# Substitutions in a minibinder against a Pseudonocardia polyketide cyclase/dehydrase

The target was a polyketide cyclase/dehydrase from Pseudonocardia.

Target sequence: MVGVQRVMTVRTPAETVLRYLSDHGNSEIWDPTVRSSTRSDGGGPIVVGAAWRTVAVWGGRESELDHTLQELTAGRVVFVAENPAVSATEEIVVEPAEGGGSVVSFHARVRLKGLLKLAAPFLRREFERHGDELERILPPVLERLQGSAPAPPP

Starting binder sequence: PNARAIRFLRALIAAVELQLDEATAASKKVKKKKYKKKKKYKSSKSLDKKVKYYENQQEILEWDLDILRNLLKQYEKDQ

Structure prediction before any mutation:
Amino acid sequence: MVGVQRVMTVRTPAETVLRYLSDHGNSEIWDPTVRSSTRSDGGGPIVVGAAWRTVAVWGGRESELDHTLQELTAGRVVFVAENPAVSATEEIVVEPAEGGGSVVSFHARVRLKGLLKLAAPFLRREFERHGDELERILPPVLERLQGSAPAPPP
Amino acid sequence: PNARAIRFLRALIAAVELQLDEATAASKKVKKKKYKKKKKYKSSKSLDKKVKYYENQQEILEWDLDILRNLLKQYEKDQ
């Protein structure tokens, strides 16, 4: 099991953030490893059981994952992802913050299968790099959902 | 250091490649056995399960190799 967790604060209201992040198709915008994420269940409303075929690019190679929305509540989104080598859970918790913004907690956990488990320490390093990249990229994307202005200096 | 990680990853890739070769050989053997039974108008649910098992193992090992080779490439770039 390899995991990564990041916590980010944005000025966008929690409902808007949650709605945006509950659509895995939007990950094409905020996740630099996602080349595409396309509905694989025929489309329709974003509800538990909604599914995407995700093409991820990592280290110059494409891999495909099947993402399924497992949980959607007022403050929490859970995706499960699967391919032959790994299974993953992506948990996103969105809480209102003072001033009308949000605190966004992203927690990914990946189960490695077979001999790949022996590479866990090296894969953990790459997951941390991805988490750093996510923490840099995702907040501005979420801020743009509301046409946000930069916060004034204190 | 990266050099020790690279040596370990290369050894791991070689181990997975050997496992894939063994699964491939086992798959061919079971498929040949199944073909001989079919020619004699026999079937075997045990052989069907073995074919599926080895095909699944080949798929997993091929994905493992893709991930490990990519990881090695990243470590080699970081030197």
């Amino acid at each position: 099991m390899v995991g990564v967790q990041r916590v980010m604060t944005v000025r966008t209201p929690a409902e808007t953030v949650l709605r945006y992040l509950s659509d895995h198709g939007n990950s094409e915008i905020w996740d630099p490893t996602v080349r595409s994420s396309t509905r694989s269940d025929g489309g329709g409303p974003i509800v538990v059981g909604a599914a995407w075929r995700t093409v991820a690019v990592w280290g110059g190679r494409e891999s495909e994952l099947d993402h399924t929305l497992q949980e959607l509540t007022a403050g929490r989104v859970v995706f499960v992802a699967e391919n032959p080598a790994v299974s993953a859970t992506e948990e996103i918790v969105v809480e209102p913050a003072e001033g009308g913004g949000s605190v966004v907690s992203f927690h990914a956990r990946v189960r490695l299968k077979g001999l790949l488990k022996l590479a866990a320490p090296f894969l953990r390093r790459e997951f941390e790099r991805h988490g750093d990249e996510l923490e840099r990229i995702l907040p501005p994307v979420l801020e743009r959902l509301q046409g946000s202005a930069p916060a004034p200096p204190p | 250091p990266n050099a020790r990680a690279i040596r370990f990853l290369r050894a791991l890739i070689a181990a997975v490649e050997l496992q894939l070769d063994e699964a491939t050989a086992a798959s061919k053997k079971v498929k040949k056995k199944k073909y001989k039974k079919k020619k004699k108008y026999k079937s075997s649910k045990s052989l069907d399960k073995k074919v599926k098992y080895y095909e699944n193992q080949q798929e997993i090992l091929e994905w493992d190799l893709d991930i490990l080779r990519n990881l090695l490439k990243q470590y080699e770039k970081d030197q």

Every structure and outcome described here came from computation, and none was measured in an experiment.

1. The first mutant carried L68D, in the binder's second helix, where the leucine had rested against target L116. The substitution was predicted to impair binding severely, and the starting design remained the current lead. The mutant could not be placed on the target with confidence. A charged carboxylate was probably a poor neighbor for the target leucine, which offered nothing to replace the water it would have to shed.

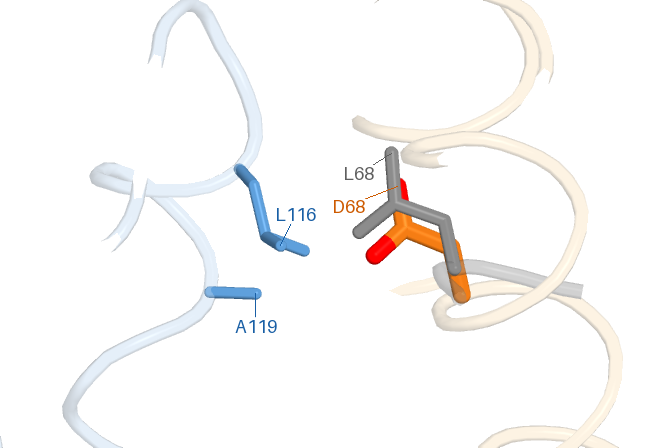
Binder substitution L68D beside target L116 and A119, with the old side chain in gray, the new one in orange and target residues in blue. Here and below, any dashes link polar atoms that lie close in one sampled model; a bond that most other predictions lack is treated as absent in the text.

2. A5D+I67D altered both helices: A5 in the first had touched target F122, and I67 in the second had lain against target L116 and L123. The modelled interaction became far weaker, and the pair was dropped. No reliable arrangement of the complex emerged. Both substitutions brought charge to nonpolar contacts, so either could have been responsible.

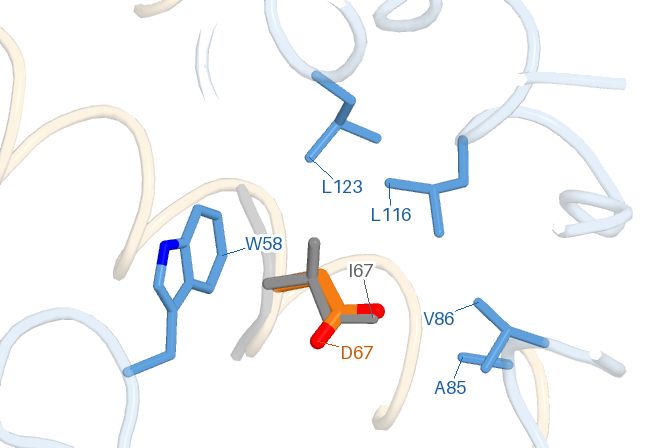
Binder substitution I67D, overlaid on the earlier design's pose, with target W58, A85, V86, L116 and L123.

3. L61D replaced a second-helix leucine that had made no lasting contact with the target. It was predicted to boost binding greatly, and this mutant became the current lead. The aspartate had no steady partner either, but nearby binder D64 gained hydrogen bonds to the backbone of target L115 and L116. Meanwhile binder L12 lost target A119, and binder D78 lost its salt bridges to target R125 and R129. The benefit was presumably indirect, perhaps a shift in seating that let D64 reach backbone amides at the start of a target helix, a classic site for a carboxylate.

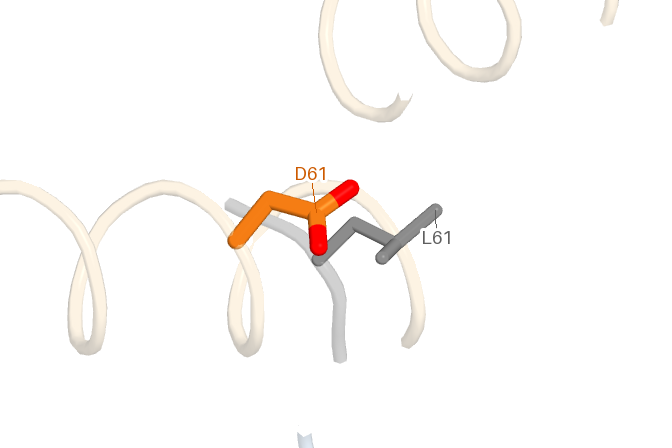
Binder substitution L61D, with no target residue near enough to be drawn.

4. In N56D, a second-helix asparagine that had only grazed target P84 gave way to its acidic counterpart. Predicted affinity was essentially unchanged, and the substitution was not kept. The aspartate grazed the same proline, while binder I67 lost a contact with target W58. So marginal a position probably left the new charge in water.

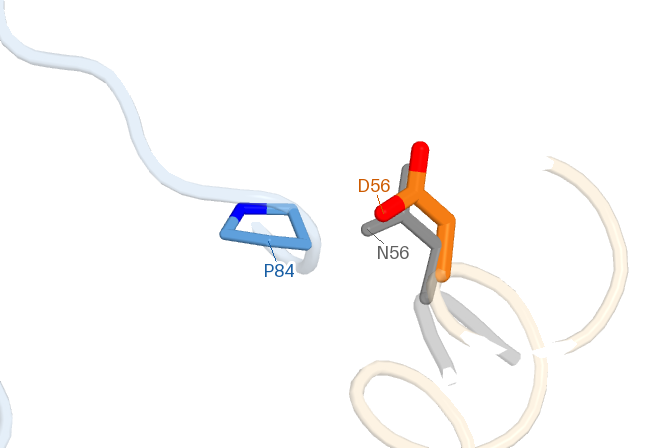
Binder substitution N56D next to target P84.

5. Q74E changed a glutamine, late in the second helix, that had been hydrogen-bonded to target E126. The modelled interaction stayed about as strong as before, and the current lead stood. In place of the hydrogen bond, the mutant had like charges close together. That this cost so little suggested an exposed pairing, screened by solvent.

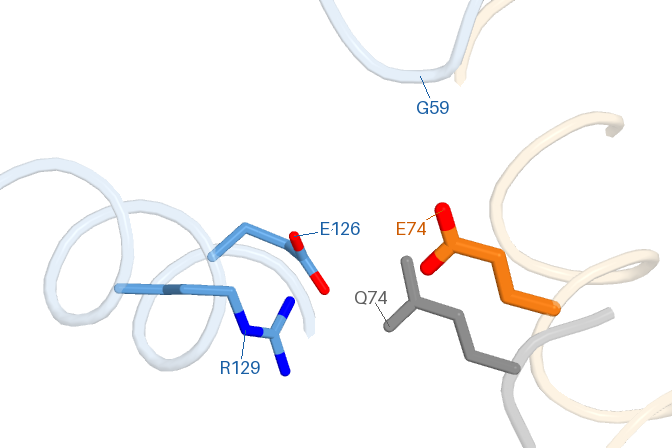
Binder substitution Q74E with target G59, E126 and R129.

6. E59R+L68D combined a charge reversal at E59, which had leaned on target P84, with an aspartate at L68, the neighbor of target L116. These second-helix substitutions were expected to reduce affinity sharply and were discarded. The binder's position on the target became uncertain. Since L68D alone had done similar harm to the starting design, it may have sufficed here, and the effect of E59R remained unknown.

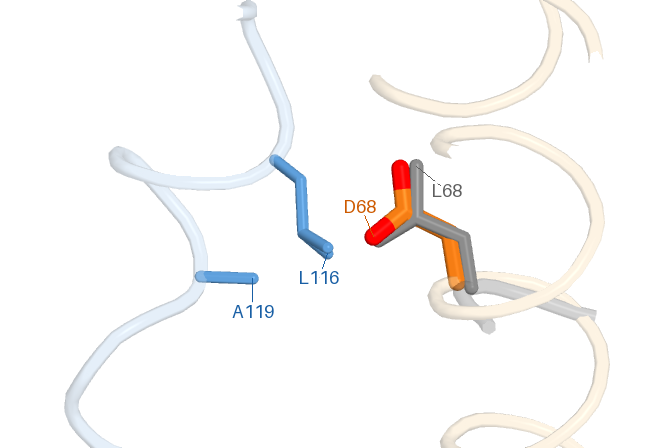
Binder substitution L68D, superimposed on the earlier design's pose, near target L116 and A119.

7. Y75F removed the hydroxyl from a second-helix tyrosine that had sat against target F122. Predicted binding hardly moved, so the tyrosine stayed. The phenylalanine kept the contact with F122, although binder I67 drew away from target W58. The aromatic ring seemed to supply most of what this position contributed.

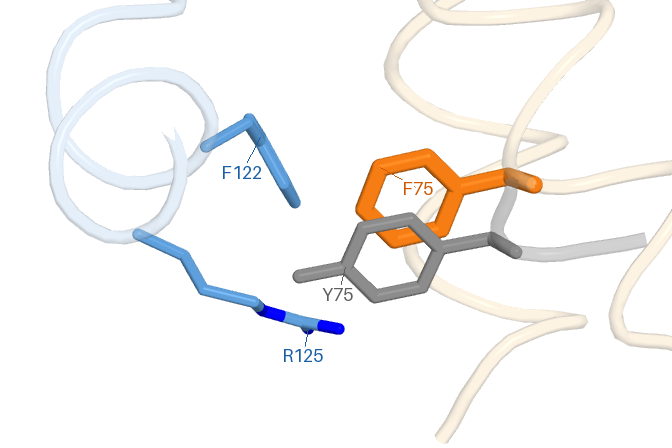
Binder substitution Y75F beside target F122 and R125.

8. E59T+I67L changed two second-helix residues, of which E59 had touched target P84 and I67 had met target W58 and L116. The pair was predicted to diminish binding greatly and was not retained. There was no trustworthy model of the complex to inspect. Leucine is as nonpolar as isoleucine but branches differently, so a poor fit was plausible, as was a cost from threonine, which is less suited to helices than glutamate.

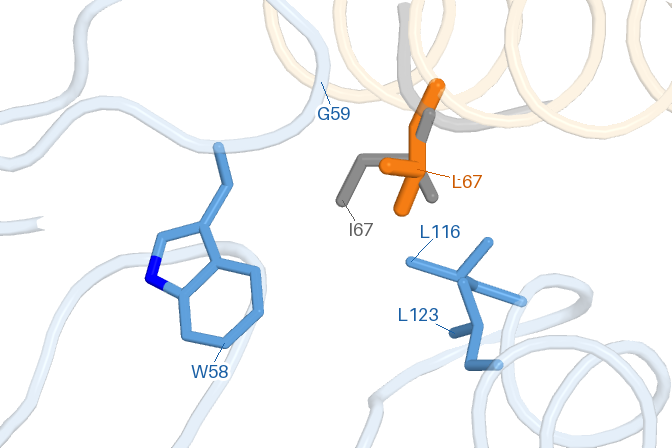
Binder substitution I67L among target W58, G59, L116 and L123.

9. F8G removed the side chain of a first-helix phenylalanine that had covered target L118 and F122. The modelled interaction weakened drastically, leaving the current lead in place. The mutant found no well-defined binding position. Loss of the broad nonpolar ring was a likely cause, and the flexibility of glycine may also have loosened the helix.

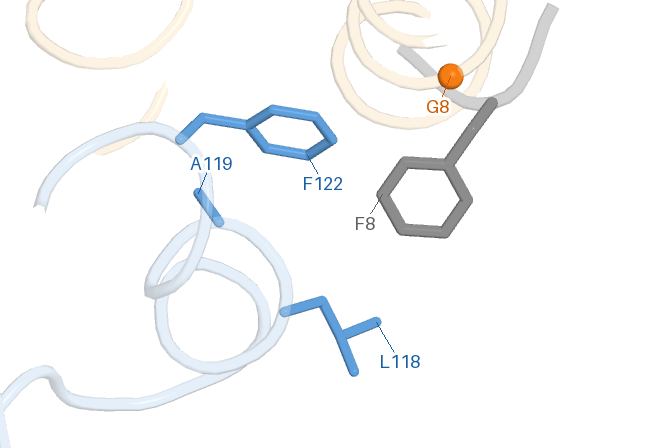
Binder substitution F8G with target L118, A119 and F122.

10. D64P+Q74M replaced two polar residues of the second helix. D64 had hydrogen-bonded to the backbone of target L115 and L116 while nestling against L116, and Q74 had bonded to target E126. Affinity was expected to fall steeply, and neither substitution was carried forward. The complex could not be modelled reliably. Proline was the stronger suspect, since it lacks the carboxylate and tends to break helices, but it was not tested alone.

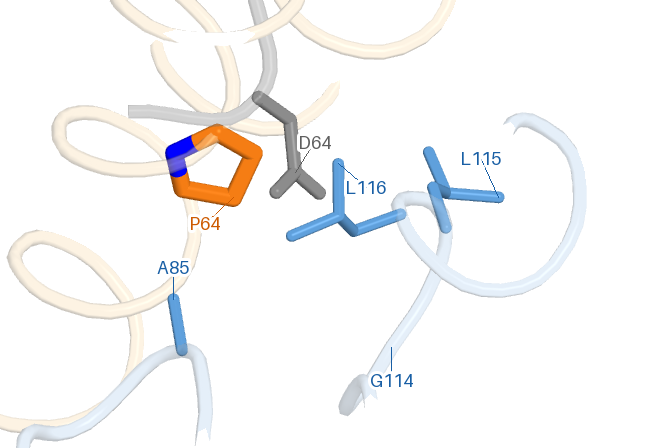
Binder substitution D64P near target A85, G114, L115 and L116.

11. F8V+N56D put valine where F8 had contacted target L118 and F122, and aspartate where N56 had brushed target P84. This mutant was predicted to impair binding heavily and was set aside. V8 reached only F122, D56 had no stable contact, and binder D64 lost its backbone hydrogen bonds. Binder L12 regained target A119 and binder D78 its salt bridge to target R125, evidently without compensating. Because N56D alone had been neutral, the smaller side chain at position 8 was the probable cause.

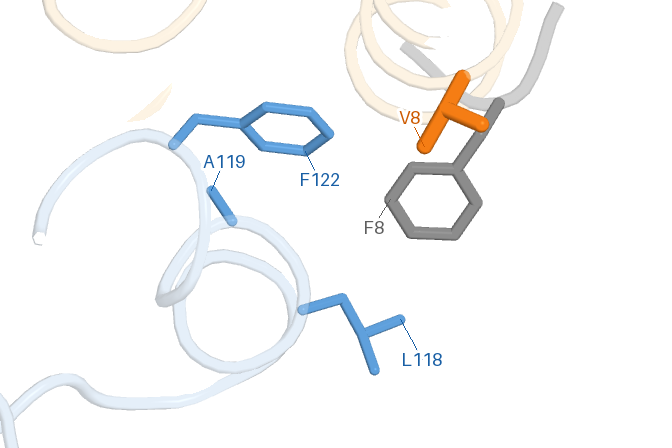
Binder substitution F8V facing target L118, A119 and F122.

12. A5Q+D66A lengthened a first-helix residue that had touched target F122 and shortened a second-helix residue that had formed a salt bridge with target R61. Together they were expected to enhance affinity, and both joined L61D in the current lead. Q5 still met F122, A66 lay against R61 without the charge pairing, and binder I67 lost target W58. These contacts did not explain the gain. Alanine may have steadied the second helix, or glutamine may have covered F122 more fully.

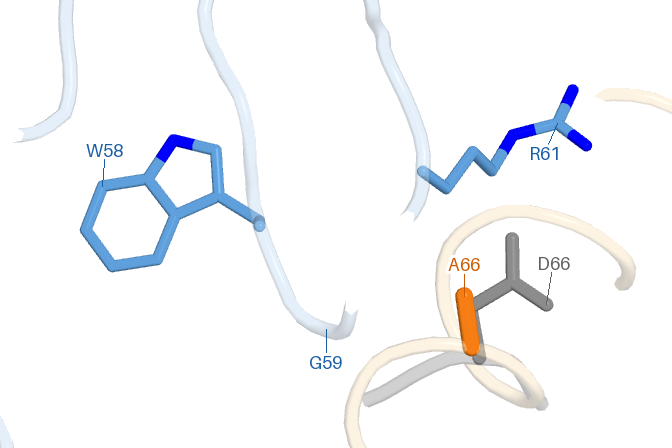
Binder substitution D66A with target W58, G59 and R61.

13. Q74I+Y75F made the end of the second helix less polar. In the current lead, Q74 had only skimmed target E126 and R129, while Y75 had touched target F122 and hydrogen-bonded to target R125. The modelled interaction grew weaker, and the pair was not adopted. I74 now pressed against target W58 and E126, and F75 against F122 and R125. Binder W63 also reached target N83, and binder N70 bonded to the backbone of W58. However, binder L71 lost E126, and binder D64 lost its backbone hydrogen bonds. The new contacts may have been won by tilting the binder away from a more valuable anchor.

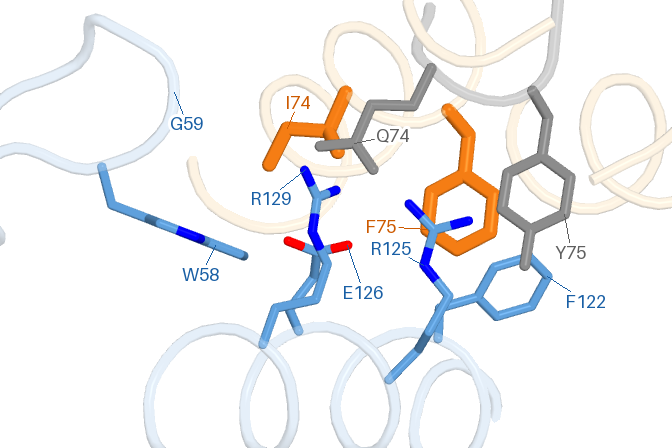
Binder substitutions Q74I+Y75F with target W58, G59, F122, R125, E126 and R129.

14. I60R introduced a long, positive side chain where a second-helix isoleucine had rested on target P84 and A85. It was predicted to diminish binding, so the isoleucine was kept. The arginine retained only P84, binder A66 parted from target R61, and the backbone hydrogen bonds of binder D64 again disappeared. A compact nonpolar residue here probably helped to seat D64, one helical turn away.

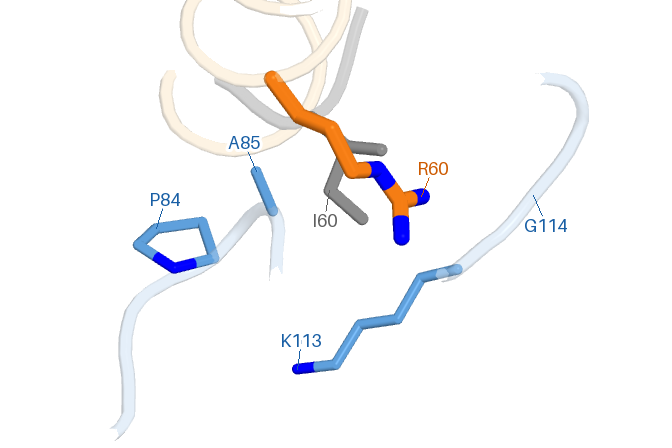
Binder substitution I60R near target P84, A85, K113 and G114.

15. V16G+E59D trimmed a first-helix valine that had contacted target L115 and a second-helix glutamate that had contacted target P84. A large loss of affinity was predicted, and the current lead was unchanged. G16 scarcely reached L115, and D59 made no persistent contact. The charge at position 59 was preserved, so lost reach at either site, or a helix loosened by glycine, could have accounted for the result.

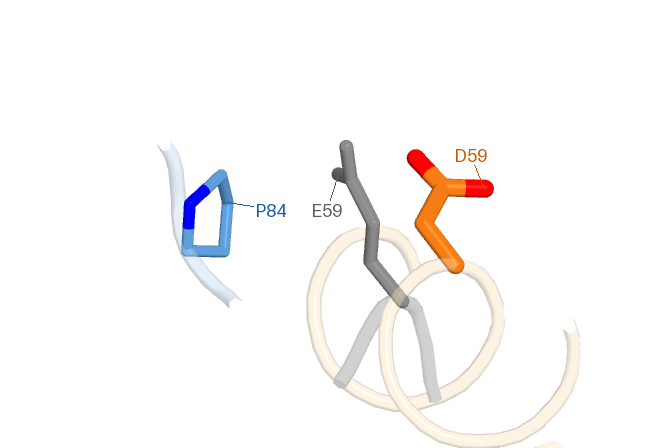
Binder substitution E59D beside target P84.

16. L68A shortened the second-helix leucine that had lain against target L116. The modelled interaction was neither clearly stronger nor weaker, and the leucine was retained. Alanine made only glancing contact with L116. Binder L12 shifted from target L118 to L115, binder D64 and I67 picked up target G114 and W58 respectively, and binder W63 lost target S63. Set beside L68D, this suggested that the earlier penalty had come from introducing aspartate more than from losing bulk.

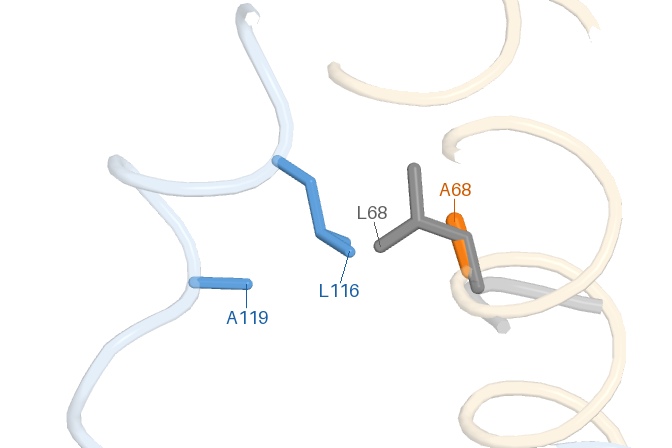
Binder substitution L68A with target L116 and A119.

17. W63F placed a smaller aromatic ring in the second helix, where tryptophan had touched target W58, S63, A85 and V86. The substitution was predicted to improve binding and was added to the current lead. Phenylalanine gave up target S63, kept the other partners and reached target L116, while binder I67 recovered W58. The smaller, wholly nonpolar ring probably fitted this hydrophobic patch more snugly.

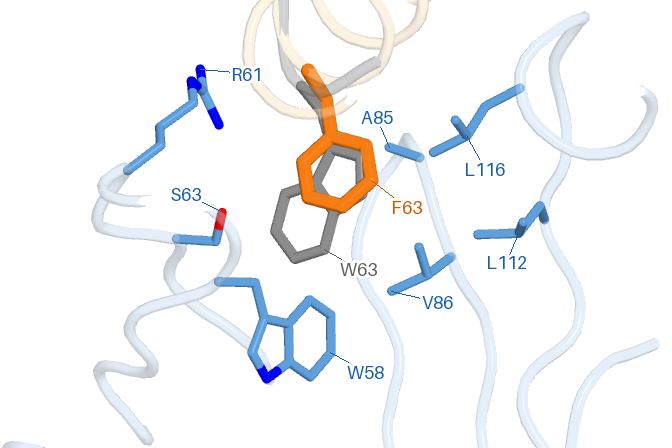
Binder substitution W63F among target W58, R61, S63, A85, V86, L112 and L116.

18. N56H+I60F put rings at two second-helix positions, where N56 had lightly brushed target P84 and I60 had sat on target P84 and A85. The mutant was expected to reduce affinity greatly and was not kept. H56 remained marginal, F60 added target K113, and binder Q19 gained target L115. Binder E59, however, lost P84, and binder F63 exchanged target V86 and L116 for target S63. Extra bulk at position 60 may have levered F63 out of its patch, although a role for the histidine could not be excluded.

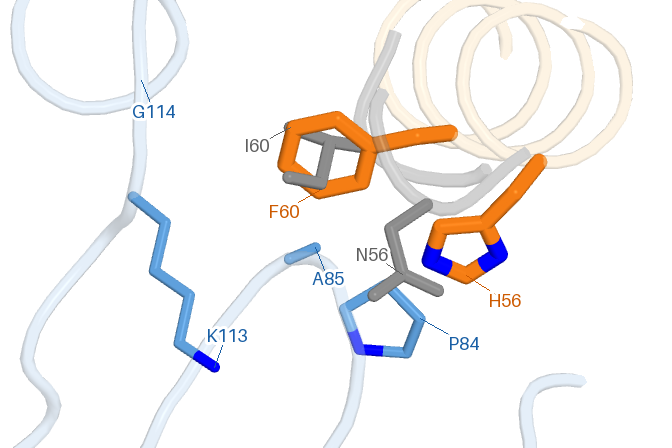
Binder substitutions N56H+I60F with target P84, A85, K113 and G114.

The best design overall was mutant 17, which carried A5Q+L61D+W63F+D66A. It was predicted to bind far better than the starting design, and its interface was modelled with confidence.

Final binder sequence: PNARQIRFLRALIAAVELQLDEATAASKKVKKKKYKKKKKYKSSKSLDKKVKYYENQQEIDEFDLAILRNLLKQYEKDQ

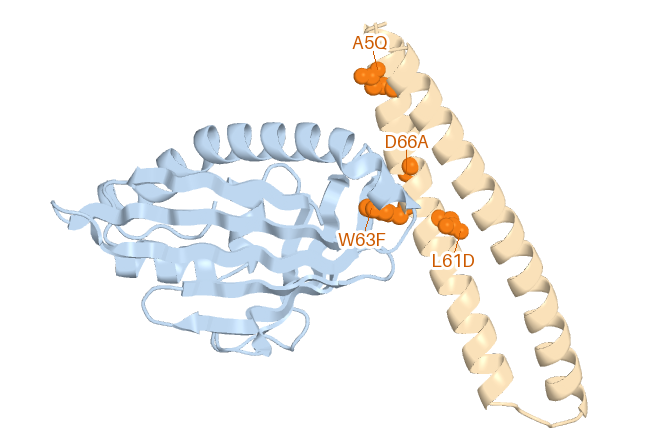
The whole final complex, with the target in pale blue, the binder in pale orange and the side chains that differ from the start as orange spheres.

Taken together, the predictions favored a largely nonpolar binding face with a polar anchor at binder D64. Its hydrogen bonds to the backbone of target L115 and L116 appeared with the largest predicted gain, when aspartate was placed just off the interface at binder position 61, and vanished in several mutants predicted to bind less well. On the first helix, the models favored a large aromatic residue at position 8 against target L118, A119 and F122, accompanied by binder L9, L12 and V16 along the same target helix. On the second, they preferred isoleucine at 60 on target P84 and A85, and phenylalanine over tryptophan at 63 among target W58, A85, V86 and L116. Binder V16, E59 and I67 seemed worth preserving, although each had been changed only alongside another substitution.

The predictions tolerated alanine at binder position 68 and phenylalanine at 75, and favored glutamine at 5 with alanine at 66 as a pair. Salt bridges to target R61, R125 and R129 appeared dispensable. The models argued against new charge at the nonpolar contacts of binder positions 60 and 68, and against a smaller side chain at 8. With less certainty, they also disfavored charge at 67, a bulky ring at 60, glycine or proline within the helices, and peripheral contacts gained at the expense of the D64 anchor.